# Substitutions in a nanobody designed against a Clostridium RNA polymerase subunit

The starting design is a 122-residue nanobody modelled against the helices and loops of Clostridium DNA-directed RNA polymerase subunit alpha, possibly a single domain of it.

Target: MRKNKRDELRELNLSIRAYNSLRNMGINTLEDLSMYSKKQLYQFKGIGIVSLRKIEKGLDKKNMKMEAV

Starting binder: QWQLVESGGGLVQAGGSLRLSCTASGFTSRIKLTGWYRQTAGNEREWVAFINTEGIPLYADSVKGRFTISRDNAKNTVYLQMNSLKPEDTAVYYCAANTPSPDGRGGAYTYWGQGTPVTVSS

The two are predicted to dock like this:
């Protein structure tokens, strides 16, 4: 039951490249995503400042925090 | 204290290599990320590398190309191979394991090992 009945990552409005980067790294849920800090996510291929802002915004909308360091 | 045990630290000349090990004992099913931070006196811990449950690694810029993180699931052990060591790599290295935050509001609950000192001499 790895895959959710809805794809939580789609709610982040990321580019296709950024979305695929997260999935290729094994990130499938907002919970998975939230365990990385911004500095760590910036190391993902295809993840830049715009993607990080969208990720932060999406987690904030769900009242979820991102790992700080 | 949660059961993460590091080993493999020591004194090495610049240009040399060390291999750190981190063994988790007890349960491991909640761990989503395992990796390494390092710390010098008076400074915050610095992230070095993570590896996820699928074996996919991630590195800080300062160590890319020199350090390799890997895992042996049968032994519940994560390794950090440190090559081409520099004096600035001198630090106490801590194993860290991220589990889901128990409040369900994102982020991680991080378990820390005791630390293993690494000294790189000129």
């Amino acid at each position: 039951m790895r895959k959710n009945k809805r794809d939580e990552l789609r709610e982040l409005n990321l580019s296709i490249r950024a979305y695929n980067s997260l999935r290729n790294m094994g990130i499938n849920t907002l919970e998975d995503l939230s365990m990385y800090s911004k500095k760590q996510l910036y190391q993902f291929k295809g993840i830049g400042i715009v993607s990080l802002r969208k990720i932060e915004k999406g987690l904030d909308k769900k009242n979820m925090k991102m790992e700080a360091v | 204290q949660w059961q993460l045990v590091e080993s493999g630290g020591g004194l090495v000349q610049a240009g040399g290599s060390l291999r750190l090990s981190c063994t988790a004992s007890g349960f491991t099913s909640r761990i989503k990320l395992t990796g390494w931070y390092r710390q010098t006196a008076g400074n915050e811990r610095e992230w070095v590398a993570f590896i996820n449950t699928e074996g996919i690694p991630l590195y800080a810029d300062s160590v890319k190309g020199r350090f390799t993180i890997s895992r042996d699931n049968a032994k519940n052990t994560v390794y950090l191979q440190m090559n081409s060591l520099k004096p600035e790599d001198t630090a106490v290295y801590y194993c860290a394991a991220n589990t889901p935050s128990p409040d369900g509001r994102g982020g991680a609950y991080t378990y820390w090992g005791q630390g293993t000192p690494v000294t790189v001499s000129s």

The binder's CDR1 loop rests on target Met35 and Tyr36, while CDR2 covers target Met25, Tyr36, Gln40, Gln43 and Phe44. CDR3 lies along target Glu31, Ser34, Met35, Lys65 and Glu67, and the framework reaches target Gln40, Gln43 and Val69. Numbering is sequential along each chain and follows no antibody scheme.

All structures and binding changes are computational predictions, not observations. Each round applies substitutions to the running best, initially the starting design.

## Round 1: Leu33 to Asn, Pro100 to Ala, Arg105 to Lys

Binder Leu33 touches target Met35 and Tyr36, Pro100 touches Glu31 and Met35, and Arg105 pairs its backbone with that of Lys65. Predicted binding is about the same, so the starting design stays. Asn33 hydrogen-bonds to target Tyr36, perhaps offsetting the Met35 contacts lost at positions 33 and 100. Lys105 keeps the backbone pairing.

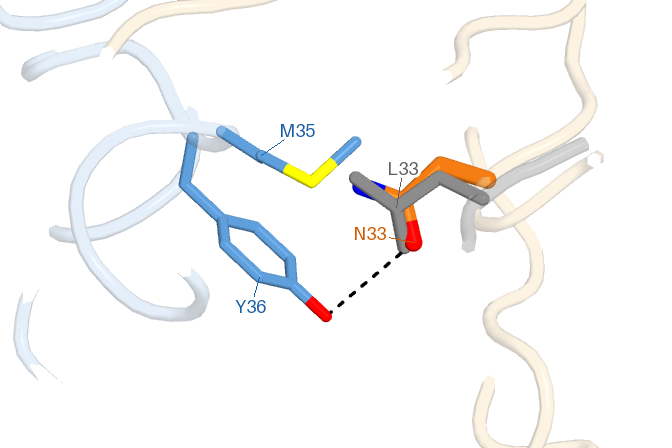
Leu33 to Asn, with the old side chain gray, the new one orange, and target Met35 and Tyr36 blue. Each close-up shows one of several predicted models, with close polar atoms joined by dashes; the text goes by what most predictions agree on, which may be fewer bonds.

## Round 2: Phe50 to Asp, Leu58 to Arg, Arg105 to Ser

Binder Phe50 lies against target Gln40, Leu58 against Tyr36, Gln40, Gln43 and Phe44, and Arg105 along the Lys65 backbone. The variant is predicted to bind far worse. Asp50 and Arg58 both hydrogen-bond to target Gln40, but several links to target Lys65 vanish. That loss, or the cost of burying charges, may be responsible.

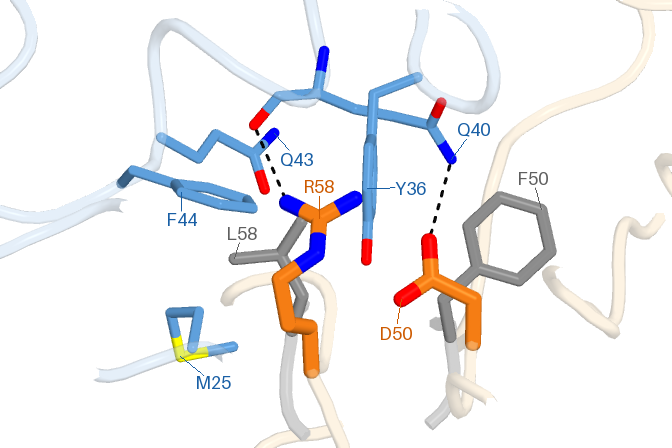
Leu58 to Arg and Phe50 to Asp near target Tyr36, Gln40 and Phe44.

## Round 3: Asp103 to Glu

Binder Asp103 forms a salt bridge with target Lys65. Lengthening it leaves predicted binding essentially unchanged, and the substitution is not kept. Glu103 has no stable partner and binder Gly106 also releases Lys65, suggesting that these links contribute little.

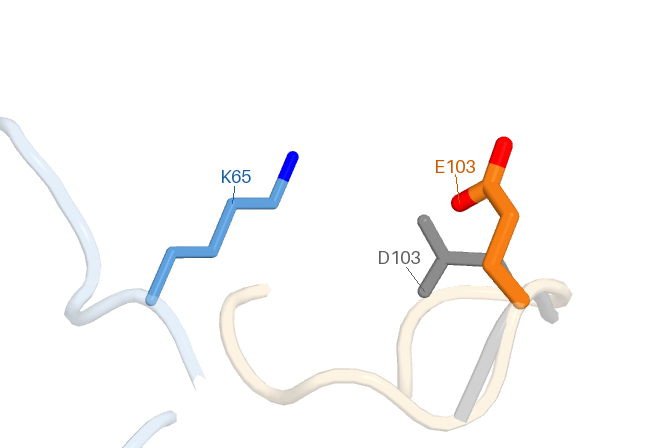
Asp103 to Glu beside target Lys65.

## Round 4: Thr99 to Val, Pro100 to Arg, Pro102 to Arg

Binder Thr99 grazes target Met35, Pro100 rests on Glu31 and Met35, and Pro102 has no lasting contact. The model predicts worse binding. Arg100 gains a salt bridge to target Glu31, but binder Leu33 leaves Met35 and binder Gly106 leaves Lys65. Removing two prolines may loosen CDR3.

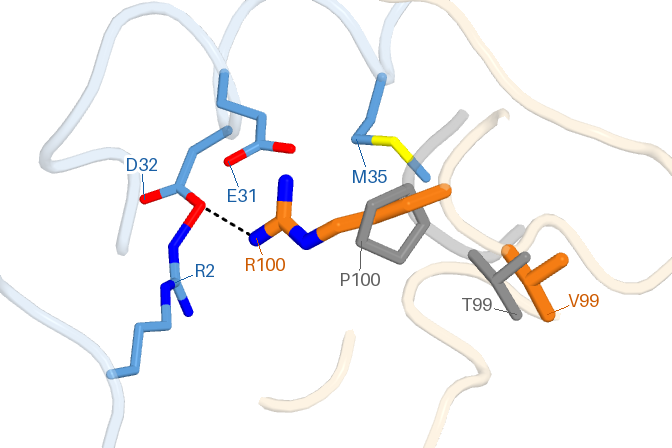
Pro100 to Arg and Thr99 to Val near target Glu31, Asp32 and Met35.

## Round 5: Phe50 to Tyr, Asn52 to Glu, Glu54 to Ile

In the binder's CDR2, Phe50 touches target Gln40, Asn52 hydrogen-bonds to the Met25 backbone, and Glu54 brushes Gly26. This combination is predicted to bind far worse. The variant cannot be placed reliably on the target, so contacts cannot identify the cause.

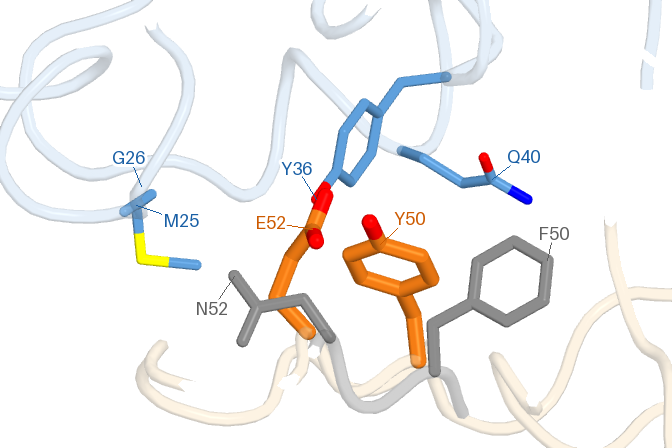
Asn52 to Glu and Phe50 to Tyr, overlaid on the earlier pose, with target Met25 and Gln40.

## Round 6: Asn98 to Arg, Pro100 to Arg, Gly106 to Ala

Binder Asn98 hydrogen-bonds to the target Met35 backbone, Pro100 touches Glu31 and Met35, and the Gly106 backbone bonds to Lys65. Predicted to bind better, this variant becomes the running best.

Arg98 keeps the Met35 bond, adds bonds to target Gln40 and the Val69 backbone, and lies against Met35 and Glu67. Arg100 retains the proline's partners. Several CDR3 links to target Lys65 and Ser34 disappear. The reach and multiple hydrogen-bond donors of Arg98 plausibly outweigh those losses, although this round does not isolate it.

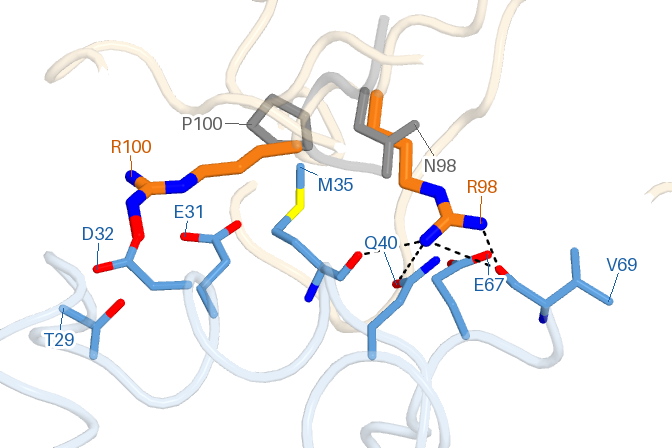
Asn98 to Arg and Pro100 to Arg among target Glu31, Met35, Gln40, Glu67 and Val69.

## Round 7: Phe50 to Lys, Arg100 to Tyr, Ser101 to His

Binder Phe50 contacts target Gln40, Arg100 contacts Glu31 and Met35, and Ser101 has no regular partner. Binding is predicted to be worse. Lys50 forms a salt bridge with target Glu67 and Tyr100 bonds to target Asp32, but binder Tyr37, Lys64 and Arg98 lose existing hydrogen bonds. Lys50 now bonds to the target Met35 backbone, possibly competing with Arg98.

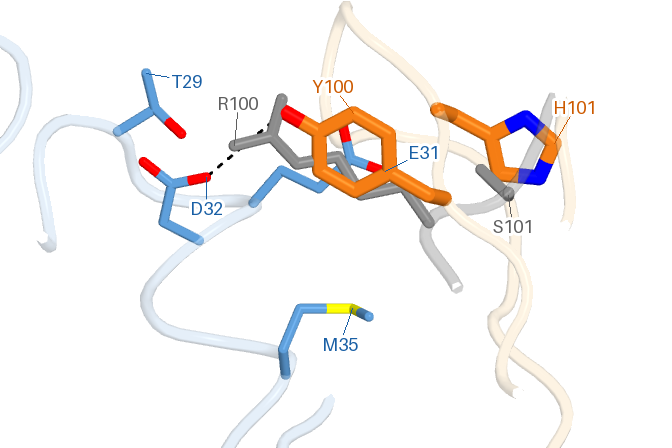
Arg100 to Tyr and Ser101 to His near target Glu31, Asp32 and Met35.

## Round 8: Glu54 to Lys

Binder Glu54 only skims target Gly26. Reversing its charge makes no appreciable difference to predicted binding, and the running best stands. Lys54 settles against Gly26, apparently too modest a contact to matter.

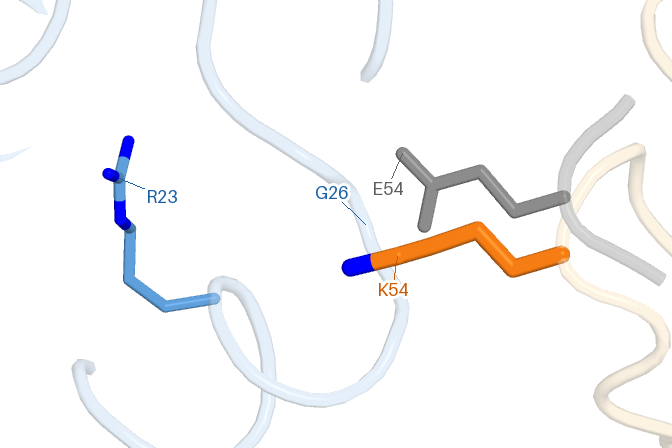
Glu54 to Lys beside target Arg23 and Gly26.

## Round 9: Asn52 to Val, Arg100 to Asn, Ala106 to Leu

Binder Asn52 bonds to the target Met25 backbone, Arg100 covers Glu31 and Met35, and Ala106 lacks a steady partner. Far worse binding is predicted. The binder shifts: Val52 meets target Met35 and Tyr36, binder Leu33 loses both, and Asn100 bonds to target Ser34. Valine's side chain cannot hydrogen-bond, which may free CDR2 to slide.

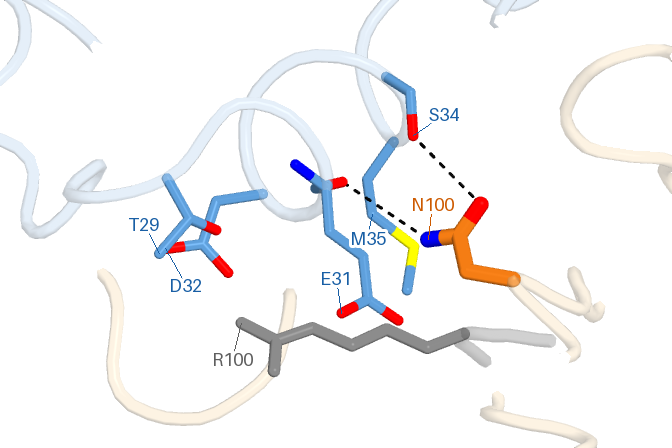
Arg100 to Asn near target Glu31, Ser34 and Met35.

## Round 10: Asn52 to Trp

Binder Asn52, which bonds to the target Met25 backbone, is replaced alone. The design is predicted to bind far worse, and no dependable bound arrangement emerges. The site probably needs a small polar side chain and has no room for an indole ring.

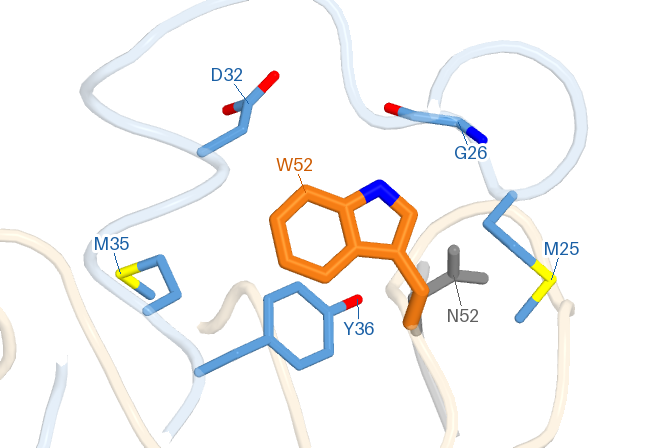
Asn52 to Trp with target Met25, Met35 and Tyr36.

## Round 11: Arg98 to Leu

Binder Arg98 bonds to target Gln40 and the Met35 and Val69 backbones, and touches Glu67. With leucine, the design is predicted to bind worse. Leu98 merely grazes Met35, supporting the inference that arginine's polar network matters.

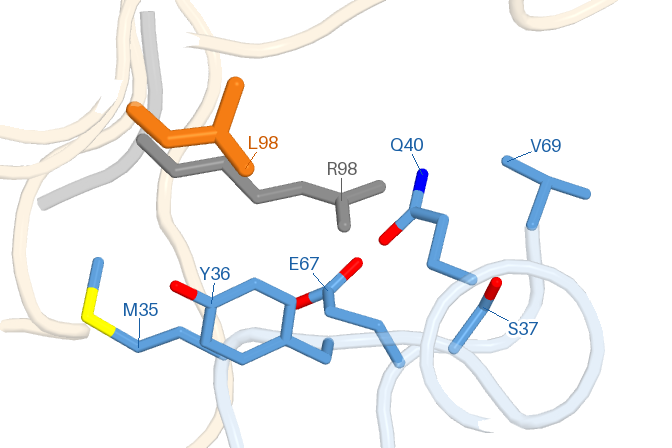
Arg98 to Leu with target Met35, Gln40, Glu67 and Val69.

## Round 12: Leu58 to His, Tyr59 to Asp, Gly104 to Lys

Binder Leu58 sits against target Tyr36, Gln40, Gln43 and Phe44, while Tyr59 brushes Gln43 and Gly104 brushes Glu31. The prediction is far worse binding. His58 touches only target Met25 and Phe44, Asp59 and Lys104 make marginal contacts, and binder Lys64 loses its bond to Gln43. Polar histidine may suit this partly aromatic patch poorly, though the other substitutions could contribute.

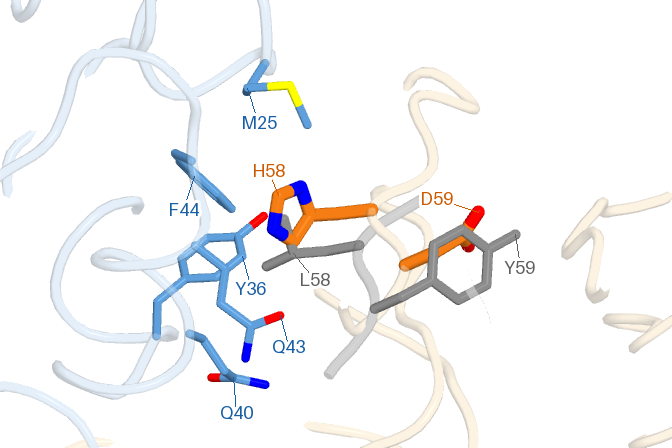
Leu58 to His and Tyr59 to Asp near target Tyr36, Gln43 and Phe44.

## Round 13: Arg98 to Gln

Binder Arg98 links target Met35, Gln40, Glu67 and Val69. The glutamine variant is predicted to bind worse. Gln98 scarcely reaches Met35, and binder Leu33 and Ala108 lose packing contacts. Polarity alone seems insufficient without arginine's length or charge.

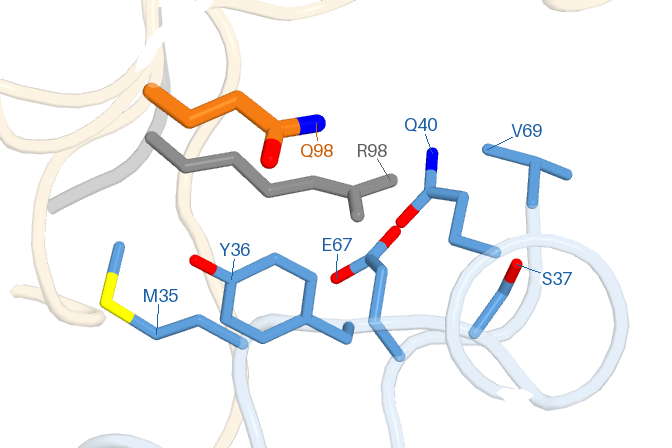
Arg98 to Gln with target Met35, Gln40, Glu67 and Val69.

## Round 14: Arg98 to Trp, Gly104 to His, Ala106 to Tyr

Binder Arg98 holds its network around target Met35, Gly104 skims target Glu31, and Ala106 makes no persistent contact. Together the substitutions give far worse predicted binding. No trustworthy placement is found, so crowding by three aromatic side chains is only a possible explanation.

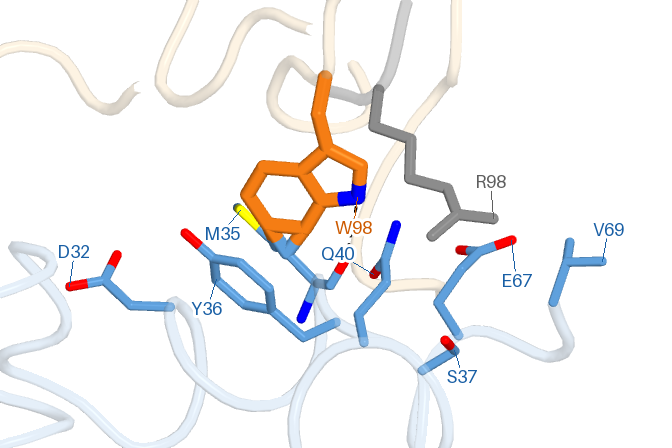
Arg98 to Trp with target Met35, Gln40, Glu67 and Val69.

## Round 15: Lys32 to Trp, Leu58 to Ile, Thr99 to Val

Binder Lys32 rests on target Met35, which Thr99 grazes, and Leu58 covers target Tyr36, Gln40, Gln43 and Phe44. The result is predicted to bind better, and all three substitutions enter the running best. Each new residue keeps its predecessor's partners, so the contacts do not explain the gain. A more hydrophobic surface around Met35 or a closer fit at position 58 may help.

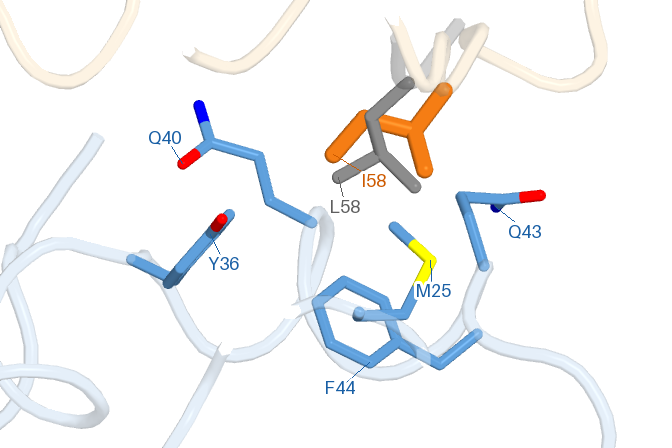
Leu58 to Ile against target Tyr36, Gln40, Gln43 and Phe44.

## Round 16: Glu54 to Lys

Binder Glu54 now lightly touches both target Met25 and Gly26. In this background the lysine variant is predicted to bind better and becomes the running best. Lys54 hydrogen-bonds to the target Asn24 backbone, binder Trp47 gains target Lys39, and binder Arg105 bonds to the target Lys62 backbone. The same substitution is neutral in round 8, so the intervening changes may position lysine to reach its partner.

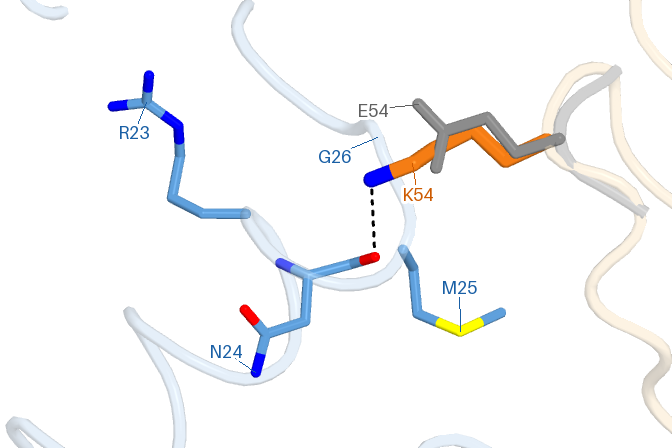
Glu54 to Lys beside target Asn24, Met25 and Gly26.

## Round 17: Tyr109 to Val

Binder Tyr109 has no consistent target contact. Predicted binding holds about level, and the substitution is not adopted. Val109 is likewise unengaged, which probably explains the tolerance.

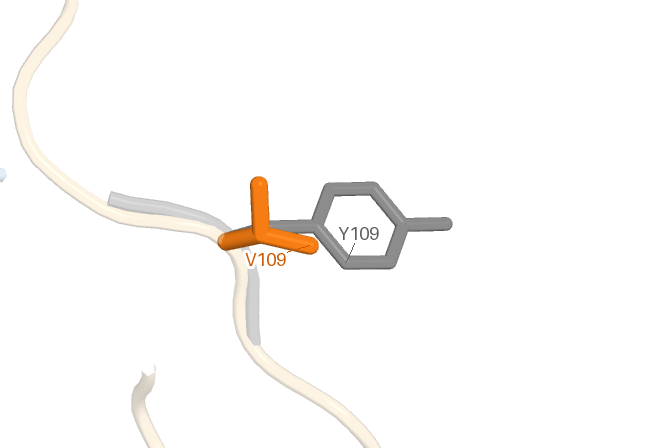
Tyr109 to Val, with no target residue near enough to draw.

## Round 18: Trp32 to Arg, Phe50 to Ile, Asn52 to Ser

Binder Trp32 lies on target Asp32 and Met35, Phe50 touches Gln40, and Asn52 bonds to the Met25 backbone. This variant is predicted to bind worse. Arg32 forms a salt bridge with target Asp32 and Ser52 preserves the backbone bond. However, binder Ile58 leaves target Tyr36 and Gln40, and binder Tyr37 loses its bond to Val69. These disturbances may outweigh the added charge pairing.

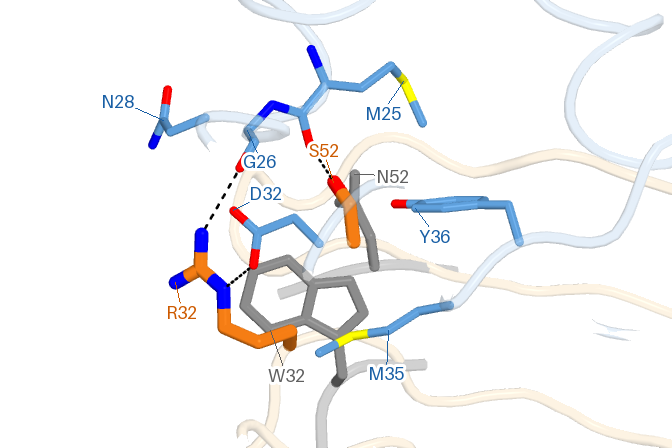
Trp32 to Arg and Asn52 to Ser near target Met25, Asp32 and Met35.

## The final design and what the target favors

The best design comes from round 16 and is predicted to bind far better than the start, with a confidently modelled interface. It carries Trp32, Lys54, Ile58, Arg98, Val99, Arg100 and Ala106.

Final binder: QWQLVESGGGLVQAGGSLRLSCTASGFTSRIWLTGWYRQTAGNEREWVAFINTKGIPIYADSVKGRFTISRDNAKNTVYLQMNSLKPEDTAVYYCAARVRSPDGRAGAYTYWGQGTPVTVSS

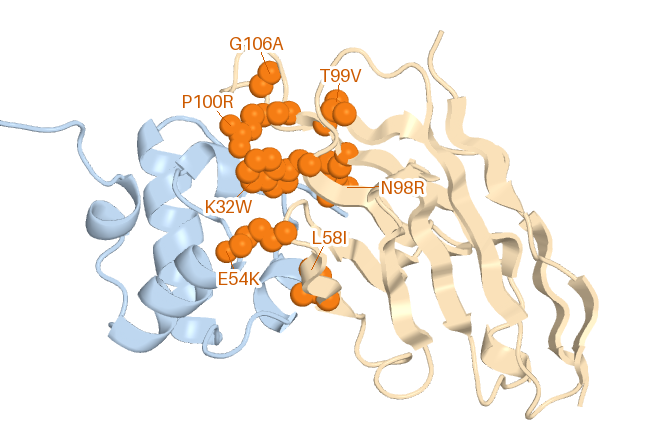
The final complex, with the target pale blue, the binder pale orange and the substituted side chains as orange spheres.

The predictions favor side chains that hydrogen-bond to the target's backbone. Single substitutions support three in the binder: compact Asn52 for target Met25, long Arg98 for target Met35 and Val69, and, in a suitable background, Lys54 for target Asn24.

Around these, the favored binder offers hydrophobic packing, with Trp32 and Leu33 on target Met35, Phe50 on target Gln40, and aliphatic Ile58 on target Tyr36 and Phe44. Binder Arg100 pairs with the acidic target Glu31 and Asp32. These preferences are less certain because they come from combined substitutions. Framework Tyr37 and Trp47 also engage the target but are never varied.

The predictions argue against bulk at binder position 52 and shorter, neutral replacements for Arg98. More tentatively, they disfavor losing the hydrogen bond at 52, adding charge at 50 or placing polar residues at 58. A new salt bridge is not enough to improve predicted binding when established packing and hydrogen bonds are lost alongside it.